# Designing a nanobody against a Chitinophaga relaxase domain

How does a binder hold a surface where greasy side chains, exposed backbone and charges of both signs lie side by side? That is the problem posed by this patch of loops and helices on the relaxase/mobilisation nuclease domain-containing protein from Chitinophaga. Covering nonpolar atoms is generally favorable, but a polar group stripped of water needs a new partner.

The target sequence: MISKVITGSGFYGTCRYICGNEQRSTVIAAEGVRDYSYKLMAHDFEAQRQIRPNKREAVFHGILSFYPGEMVNDEMLARIAKEYLQNLGITDTQFSVTRHDDKKHLHLHVIANLVNNNGRGIQTSYLGLKGKKTAQLLTKKYSLIPAVKKSLAQTNLSALNAEVATRYEIFTAVSGILPHASNLDSLIQALLKLGIDTKLKYKNASEELQGISFKKGVYCFKGSSVDRSFSLAGLQKNFIEKQQQAGRHITVPDVQEQRPKSCT

The starting nanobody: EVQLVESGGGLVQPGGSLTLSCAASGFTFTDYSMAWYRQAPGKKRELVAGINPDGGANYMDSVKGRFTISRDNAKNSVYLQMNSLRAEDTAVYYCAARSVLIAHSDIYWGQGTLVTVSS

Folding the sequences together gives this model.
């Protein structure tokens, strides 16, 4: 089992991403939040966060990835996730645990409120390192398949975990920037400041855009694979609607983009 | 031609015992996690017990301490020892296998064996 820790500021987007697709996601545990609607779950998280409104990064997101082929029952998965939070010092707070079934491997998304049940901020120092150490301890305790096992491994579990984490990081970045972006170029420039490259696909070597992809590090995803609304069509619709609201006589700005290399 | 053949199902009284067996063929057994699932009428299929290639086992809470999963890598077989059986254990039990070497491994299923716990 491998852990990745990501902190964030928006419960609504996080809960929609993790829990909003019932075909791939199952909530297997929840504390202090409703577990039958991602909207109500996010409302419950946000209500507690508002006790400490100056806490901007109140979203804890842990990604627990299990070795490919590992079959673990949900009761044990929930127990593992609860012990994981305890060992990270994320206690006396709201959380949910969601199993995803649409990937190459079993993985959990653990959401927790970094504003605890008493309205106090939870310390976030070294959570990545604590998560790594805790994942090693729980792998041994629960007799899980080790992340690196020469005799069994043809799959790099660290790379699978990082792929899941990077897709989510791109989702949160685009979701956070898009409300404030007026056109595709402004979105691309803001994403670049976050270390996210945008790749544009053109039709038949023309200037007509056919598709969009986002790259962070070695991982590249089609916009539609991150979120359906992040397709080229979805983004263009968003910008057109903003321009129409801003003025009735304004012509749609020309989008002038570098031709990016395709995802490899 | 992956094959999983379950045996040992039947009718048993409450408090009784059964041993389920699953014989595996068509793959390198030591490269696979093995599991027992069950499905009662009108319910979802649930993971009862799993066992990794090196013998690490996990159980659902309702069967913990009553059921034991084991594997014999020399015989390419997985077993479920079921003790202190209850009426709620009545289900079709399925053997399942999944490769630990291939990231896109499908779950292979047996045909199932019926366990009925009734007085």

Every structure here, like every gain, loss or tie, is a computational estimate rather than a measurement. Residues are numbered sequentially along each chain, not by an antibody scheme. All substitutions are in the binder, each made on the best design so far, which we call the working design.

1. Would the L101I design bind the target more weakly than the starting one, or more strongly? Prediction: more weakly, most likely. L101, in the binder's CDR3 loop, only grazes target L152, A153, Q154 and T155, yet with isoleucine the nanobody cannot be placed with confidence. Branching next to the backbone may disturb the loop, but such faint contacts do not explain the loss.

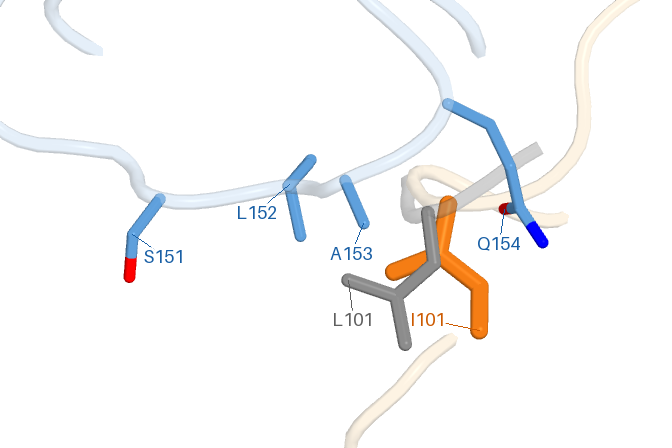
L101I near target S151, L152, A153 and Q154, with the old side chain gray, the new one orange and target residues blue. These views use one predicted model apiece and draw its polar contacts as dashes; the text follows the consensus of the predictions, so the two can differ.

2. What is your verdict on N58I with R98N: a help, a hindrance, or neither? Prediction: a serious hindrance. N58, in CDR2, hydrogen-bonds to the backbone of target M71 and N73 and to the N73 side chain, and rests against V72 and M76. Binder R98, in CDR3, lies against target G69 and M71. The variant has no reliable pose. Isoleucine's side chain cannot make those hydrogen bonds and asparagine lacks arginine's reach, so either could be responsible.

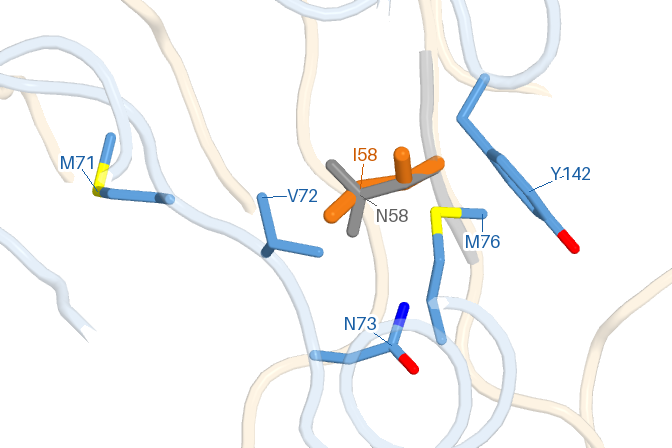
N58I laid onto the earlier design's pose, beside target M71, V72, N73 and M76.

3. True or false: N58L with R98N strengthens binding? Prediction: false; binding gets much weaker. Again no convincing complex emerges. Leucine branches farther from the backbone than isoleucine, but is just as unable to replace the amide's hydrogen bonds. Since R98N recurs, we cannot single out position 58.

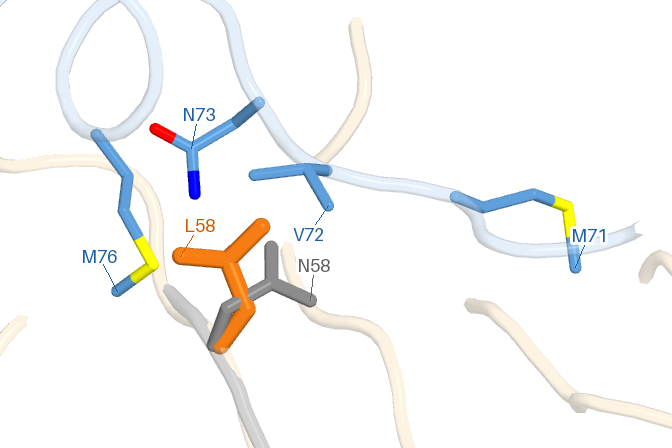
N58L overlaid on the earlier pose, with target M71, V72, N73 and M76.

4. Can a design with G50L and R98N out-bind the working design? Prediction: no, it falls far short. Binder G50 brushes target M71, and there may be no room for a leucine, though without a dependable pose we cannot tell. R98N is a common suspect in this and the previous two designs, but it has not appeared alone.

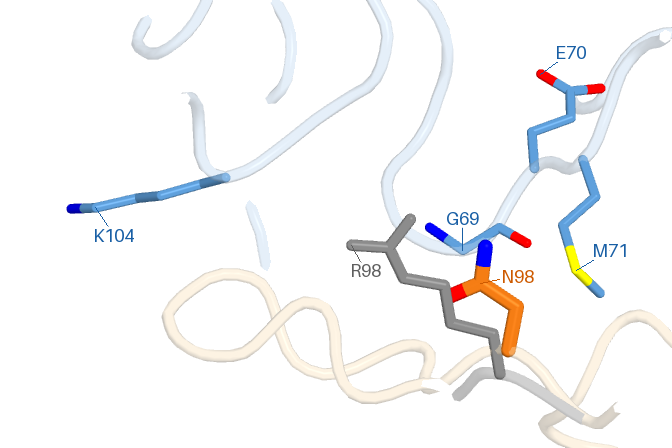
R98N placed on the earlier pose, with target G69, E70, M71 and K104.

5. Should we consider D54W a downgrade? Prediction: no, a large upgrade. D54, in CDR2, forms a salt bridge with target K149, whereas tryptophan settles against target I145 and P146. An exposed salt bridge competes with water, so covering these nonpolar residues with a broad ring is plausibly worth more. Elsewhere, binder S33 and Y37 gain contact with target M71, while hydrogen bonds to the target's E70 and N73 side chains are lost, as is binder V100's packing against target G69. D54W enters the working design.

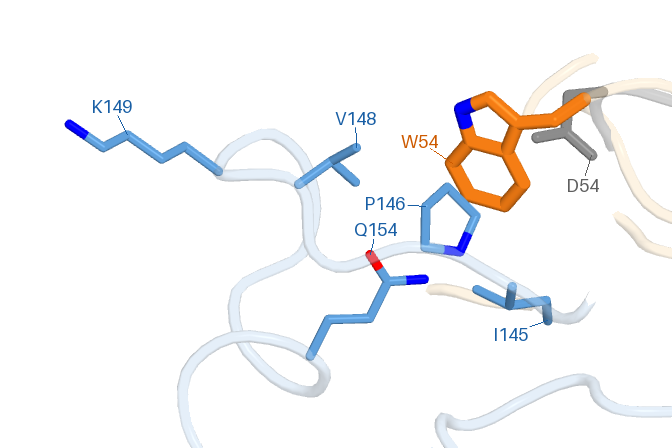
D54W with target I145, P146, V148 and K149.

6. How would you rate S99M for affinity: positive, negative or null? Prediction: null, most likely. Serine and methionine alike only skim target P68 and G69. Binder L101 gains contact with target Y67, and backbone hydrogen bonds now join binder L101 to target P68 and binder H104 to target K103. These bring no evident benefit, and we keep S99.

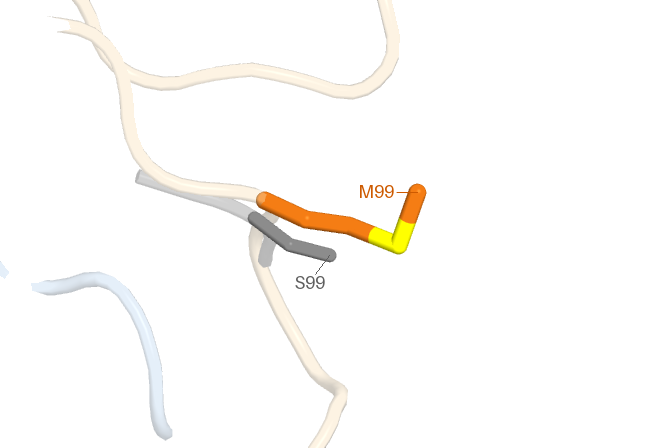
S99M, with no target residue near enough to be drawn.

7. Would S33G make binding weaker or stronger? Prediction: much weaker, most likely. S33, in CDR1, hydrogen-bonds to the backbone of target G69 and touches M71. Glycine has no hydroxyl to offer and may also loosen the loop, and the variant finds no trustworthy position on the target.

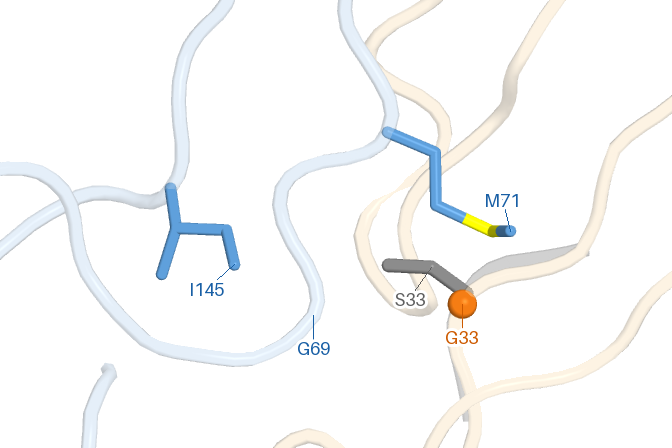
S33G with target G69, M71 and I145.

8. Are L101Q and H104Y together a help, a hindrance, or neither? Prediction: a help. Binder position 101 just grazes target A153, before and after. At binder position 104, histidine lies against target D102, K103 and K104 and hydrogen-bonds to the D102 backbone, while tyrosine keeps only the lysine contacts. Binder Y37 and N58 also lose their packing against target M71 and V72, respectively. A larger ring may suit the lysines' hydrocarbon stems, but the contacts do not explain the gain, and neither substitution can claim it alone. Both join D54W in the working design.

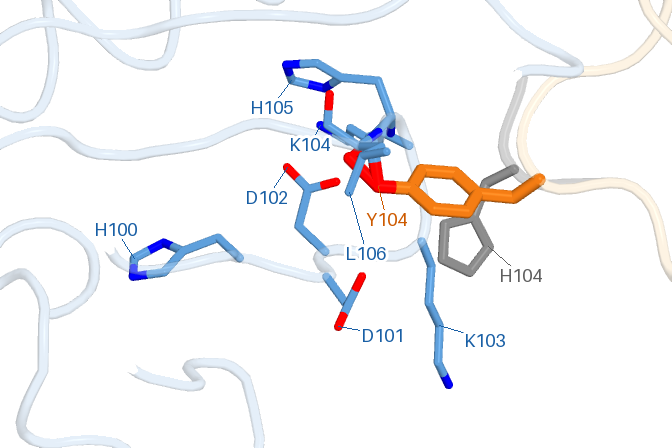
H104Y beside the target stretch that includes D102, K103 and K104.

9. True or false: W54S with Y104Q strengthens binding? Prediction: false; it weakens sharply. In the working design, W54 covers target I145, P146 and V148, whereas serine makes no lasting contact. Glutamine touches target D102 through H105 and hydrogen-bonds to the backbones of D102 and H105, and binder V100 gains contact with target I145. One reading is that these additions cannot repay the loss of the tryptophan, although losing the tyrosine may also matter.

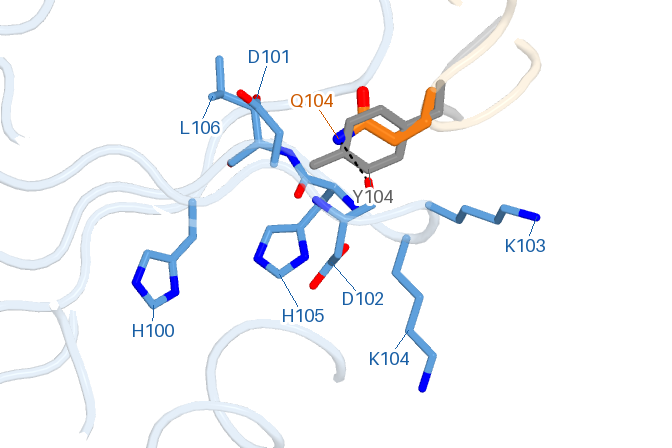
Y104Q with target D102, K103, K104 and H105.

10. Can the W54G variant out-bind the working design? Prediction: no, it falls well short. Glycine gives up the packing against target I145, P146 and V148, with no other change in contacts. This substitution stands alone, so it supports the inference that covering this patch is what makes tryptophan valuable.

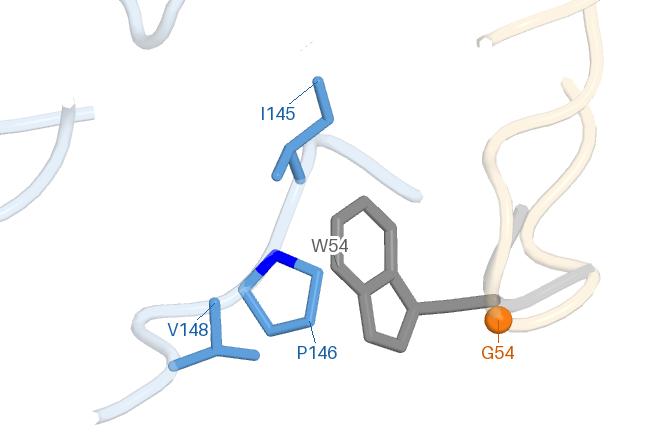
W54G with target I145, P146 and V148.

11. Does V100M count as a downgrade? Prediction: yes, a steep one. V100, in CDR3, sits at the fringe of target P68, G69, I145 and A153. Methionine reaches I145 properly, but binder N52 loses its own contact with that residue. The longer side chain may be displacing a useful neighbor.

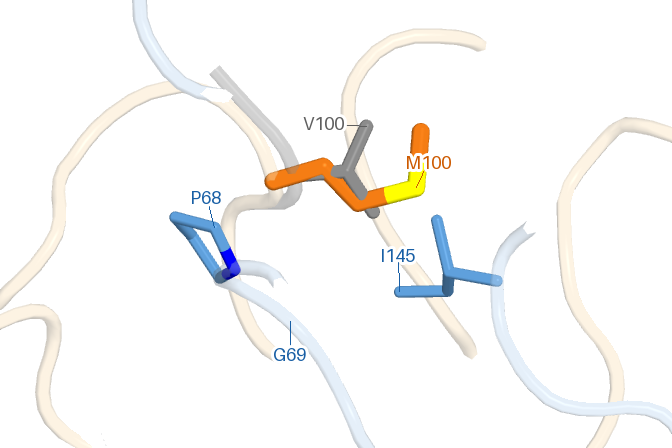
V100M with target P68, G69 and I145.

12. Is S33N positive, negative or null for affinity? Prediction: strongly negative, most likely. Asparagine still hydrogen-bonds to the backbone of target G69 and adds contact with M71, so the contacts alone do not account for this. Perhaps only a side chain as small as serine makes that bond without strain.

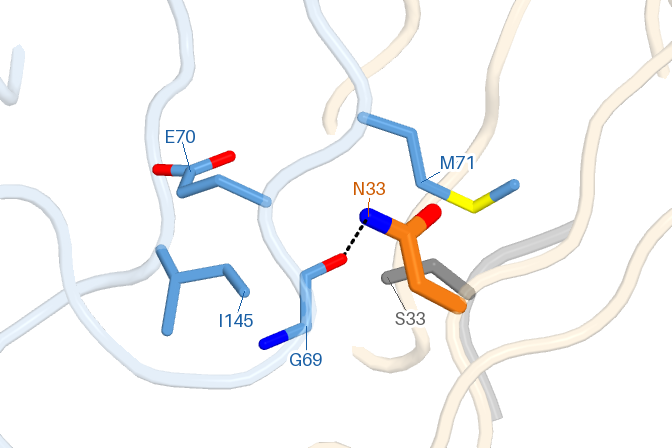
S33N with target G69, E70, M71 and I145.

13. Would G56I with Y104H bind more weakly or more strongly? Prediction: far more weakly, most likely. Isoleucine presses on target S143, which glycine scarcely meets, and histidine regains contact with target D102. Meanwhile binder N52 loses its hydrogen bond to the target's S143 backbone and its contact with I145, and binder W54 slips off target P146. Added bulk may be pushing CDR2 out of place, but we cannot separate that from the return to histidine.

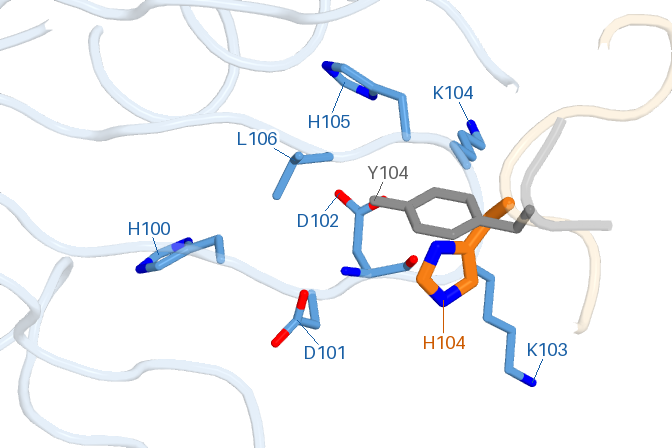
Y104H with target D102, K103, K104 and their neighbors.

14. Your verdict on W54L with V100A: help, hindrance, or neither? Prediction: a major hindrance. Leucine keeps target P146 but misses I145 and V148. Alanine retains only glancing contact with target P68 and G69, while binder S33 gains packing against that glycine. Being nonpolar may not suffice at position 54 without breadth, though V100A could share the blame.

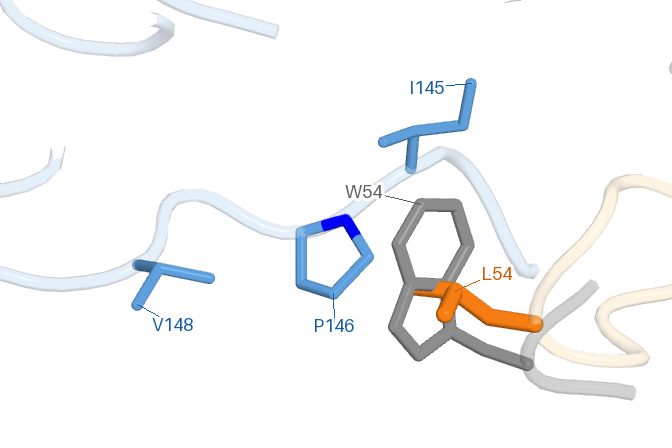
W54L with target I145, P146 and V148.

15. True or false: S33G strengthens binding now that the working design carries Q101 and Y104? Prediction: false; binding is again much weaker. This time we have a pose to inspect. Glycine hardly reaches target G69 and M71, and the hydrogen bond to G69 is gone. Binder V100 gains contact with target G69, apparently too little to compensate.

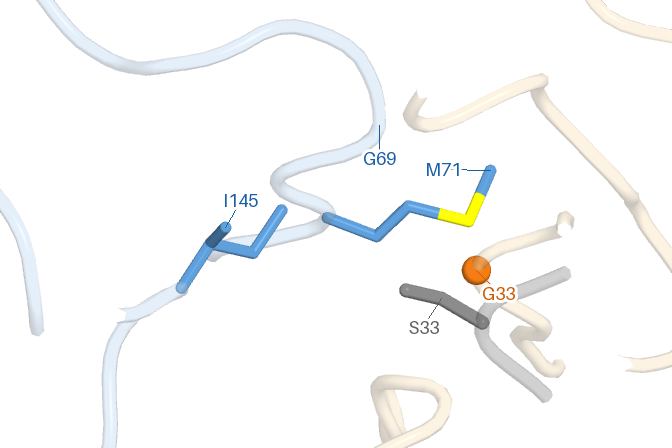
S33G beside target G69, M71 and I145.

16. Can R98D with Y104M out-bind the working design? Prediction: no, it falls far behind. The arginine against target G69 and M71 and the ring against target K103 and K104 are both replaced, and no credible pose results. Aspartate is short and might be repelled by nearby target E70, but the pairing leaves the cause open.

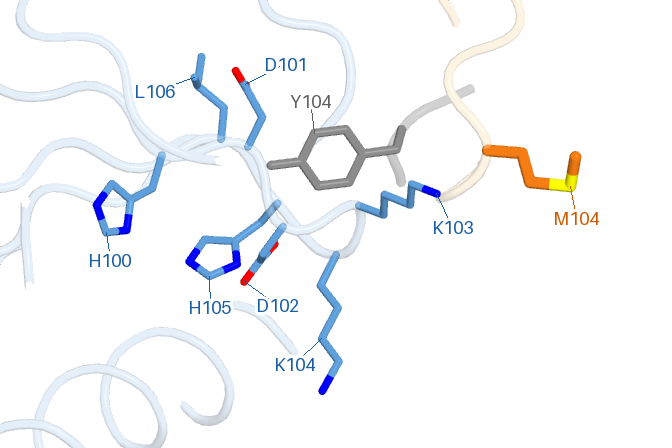
Y104M laid onto the earlier pose, with target D102, K103, K104 and H105.

17. Should W54Y with A57T be considered a downgrade? Prediction: no, essentially a lateral move. Tyrosine covers target I145, P146 and V148 as tryptophan does, and threonine, like alanine, only brushes target Y142 and S143. Another broad aromatic ring seems able to do the same job, at least alongside A57T. The working design is unchanged.

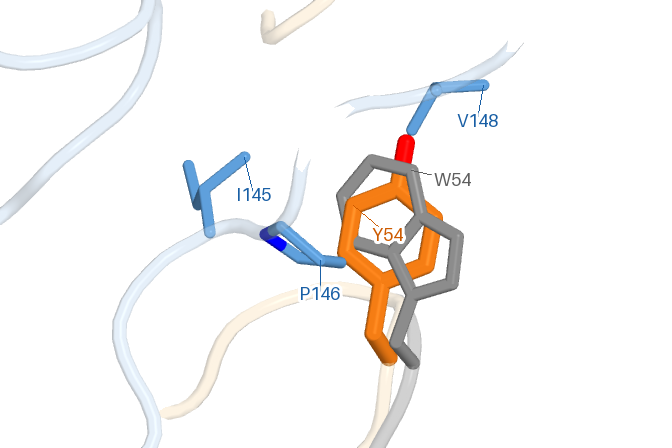
W54Y with target I145, P146 and V148.

The best design overall is design 8, carrying D54W, L101Q and H104Y. It is predicted to bind far better than the start, with moderate confidence in its modelled interface.

Its sequence: EVQLVESGGGLVQPGGSLTLSCAASGFTFTDYSMAWYRQAPGKKRELVAGINPWGGANYMDSVKGRFTISRDNAKNSVYLQMNSLRAEDTAVYYCAARSVQIAYSDIYWGQGTLVTVSS

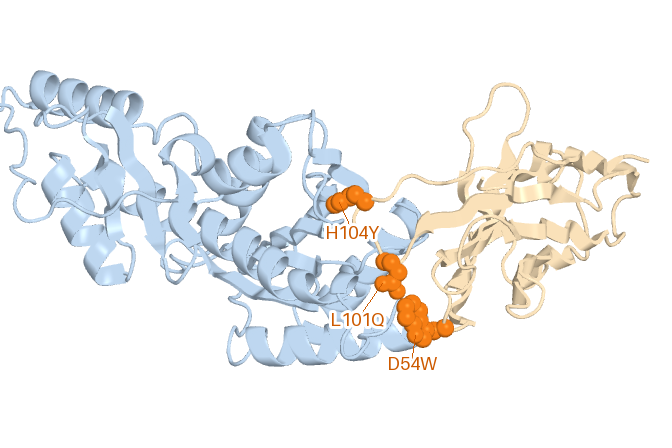
The whole final complex, with the target pale blue, the binder pale orange and the side chains that differ from the start as orange spheres.

So what does this target want? The predictions most clearly favor a broad aromatic side chain at binder position 54, spanning target I145, P146 and V148, and serine at binder position 33, hydrogen-bonded to the target's G69 backbone. They also favor binder Y104 against target K103 and K104, although its benefit appears only together with Q101.

The rest of the modelled interface comes from the starting design. Binder N52 and N58 offer amides to the target backbone at S143 and M71, and binder A35 and R98 lie against target M71. In the framework, L47 meets target V72 and N73, and D61 pairs with target R79. Support for keeping N58 and R98 comes only from combined substitutions, and the others are untested.

The predictions disfavor stripping the ring from binder position 54, glycine or asparagine at 33, methionine at 100 and isoleucine at 101. Less certainly, they disfavor bulk in place of binder G50 or G56. Extra contacts alone do not reliably improve predicted binding, so ask of each new one what it might displace.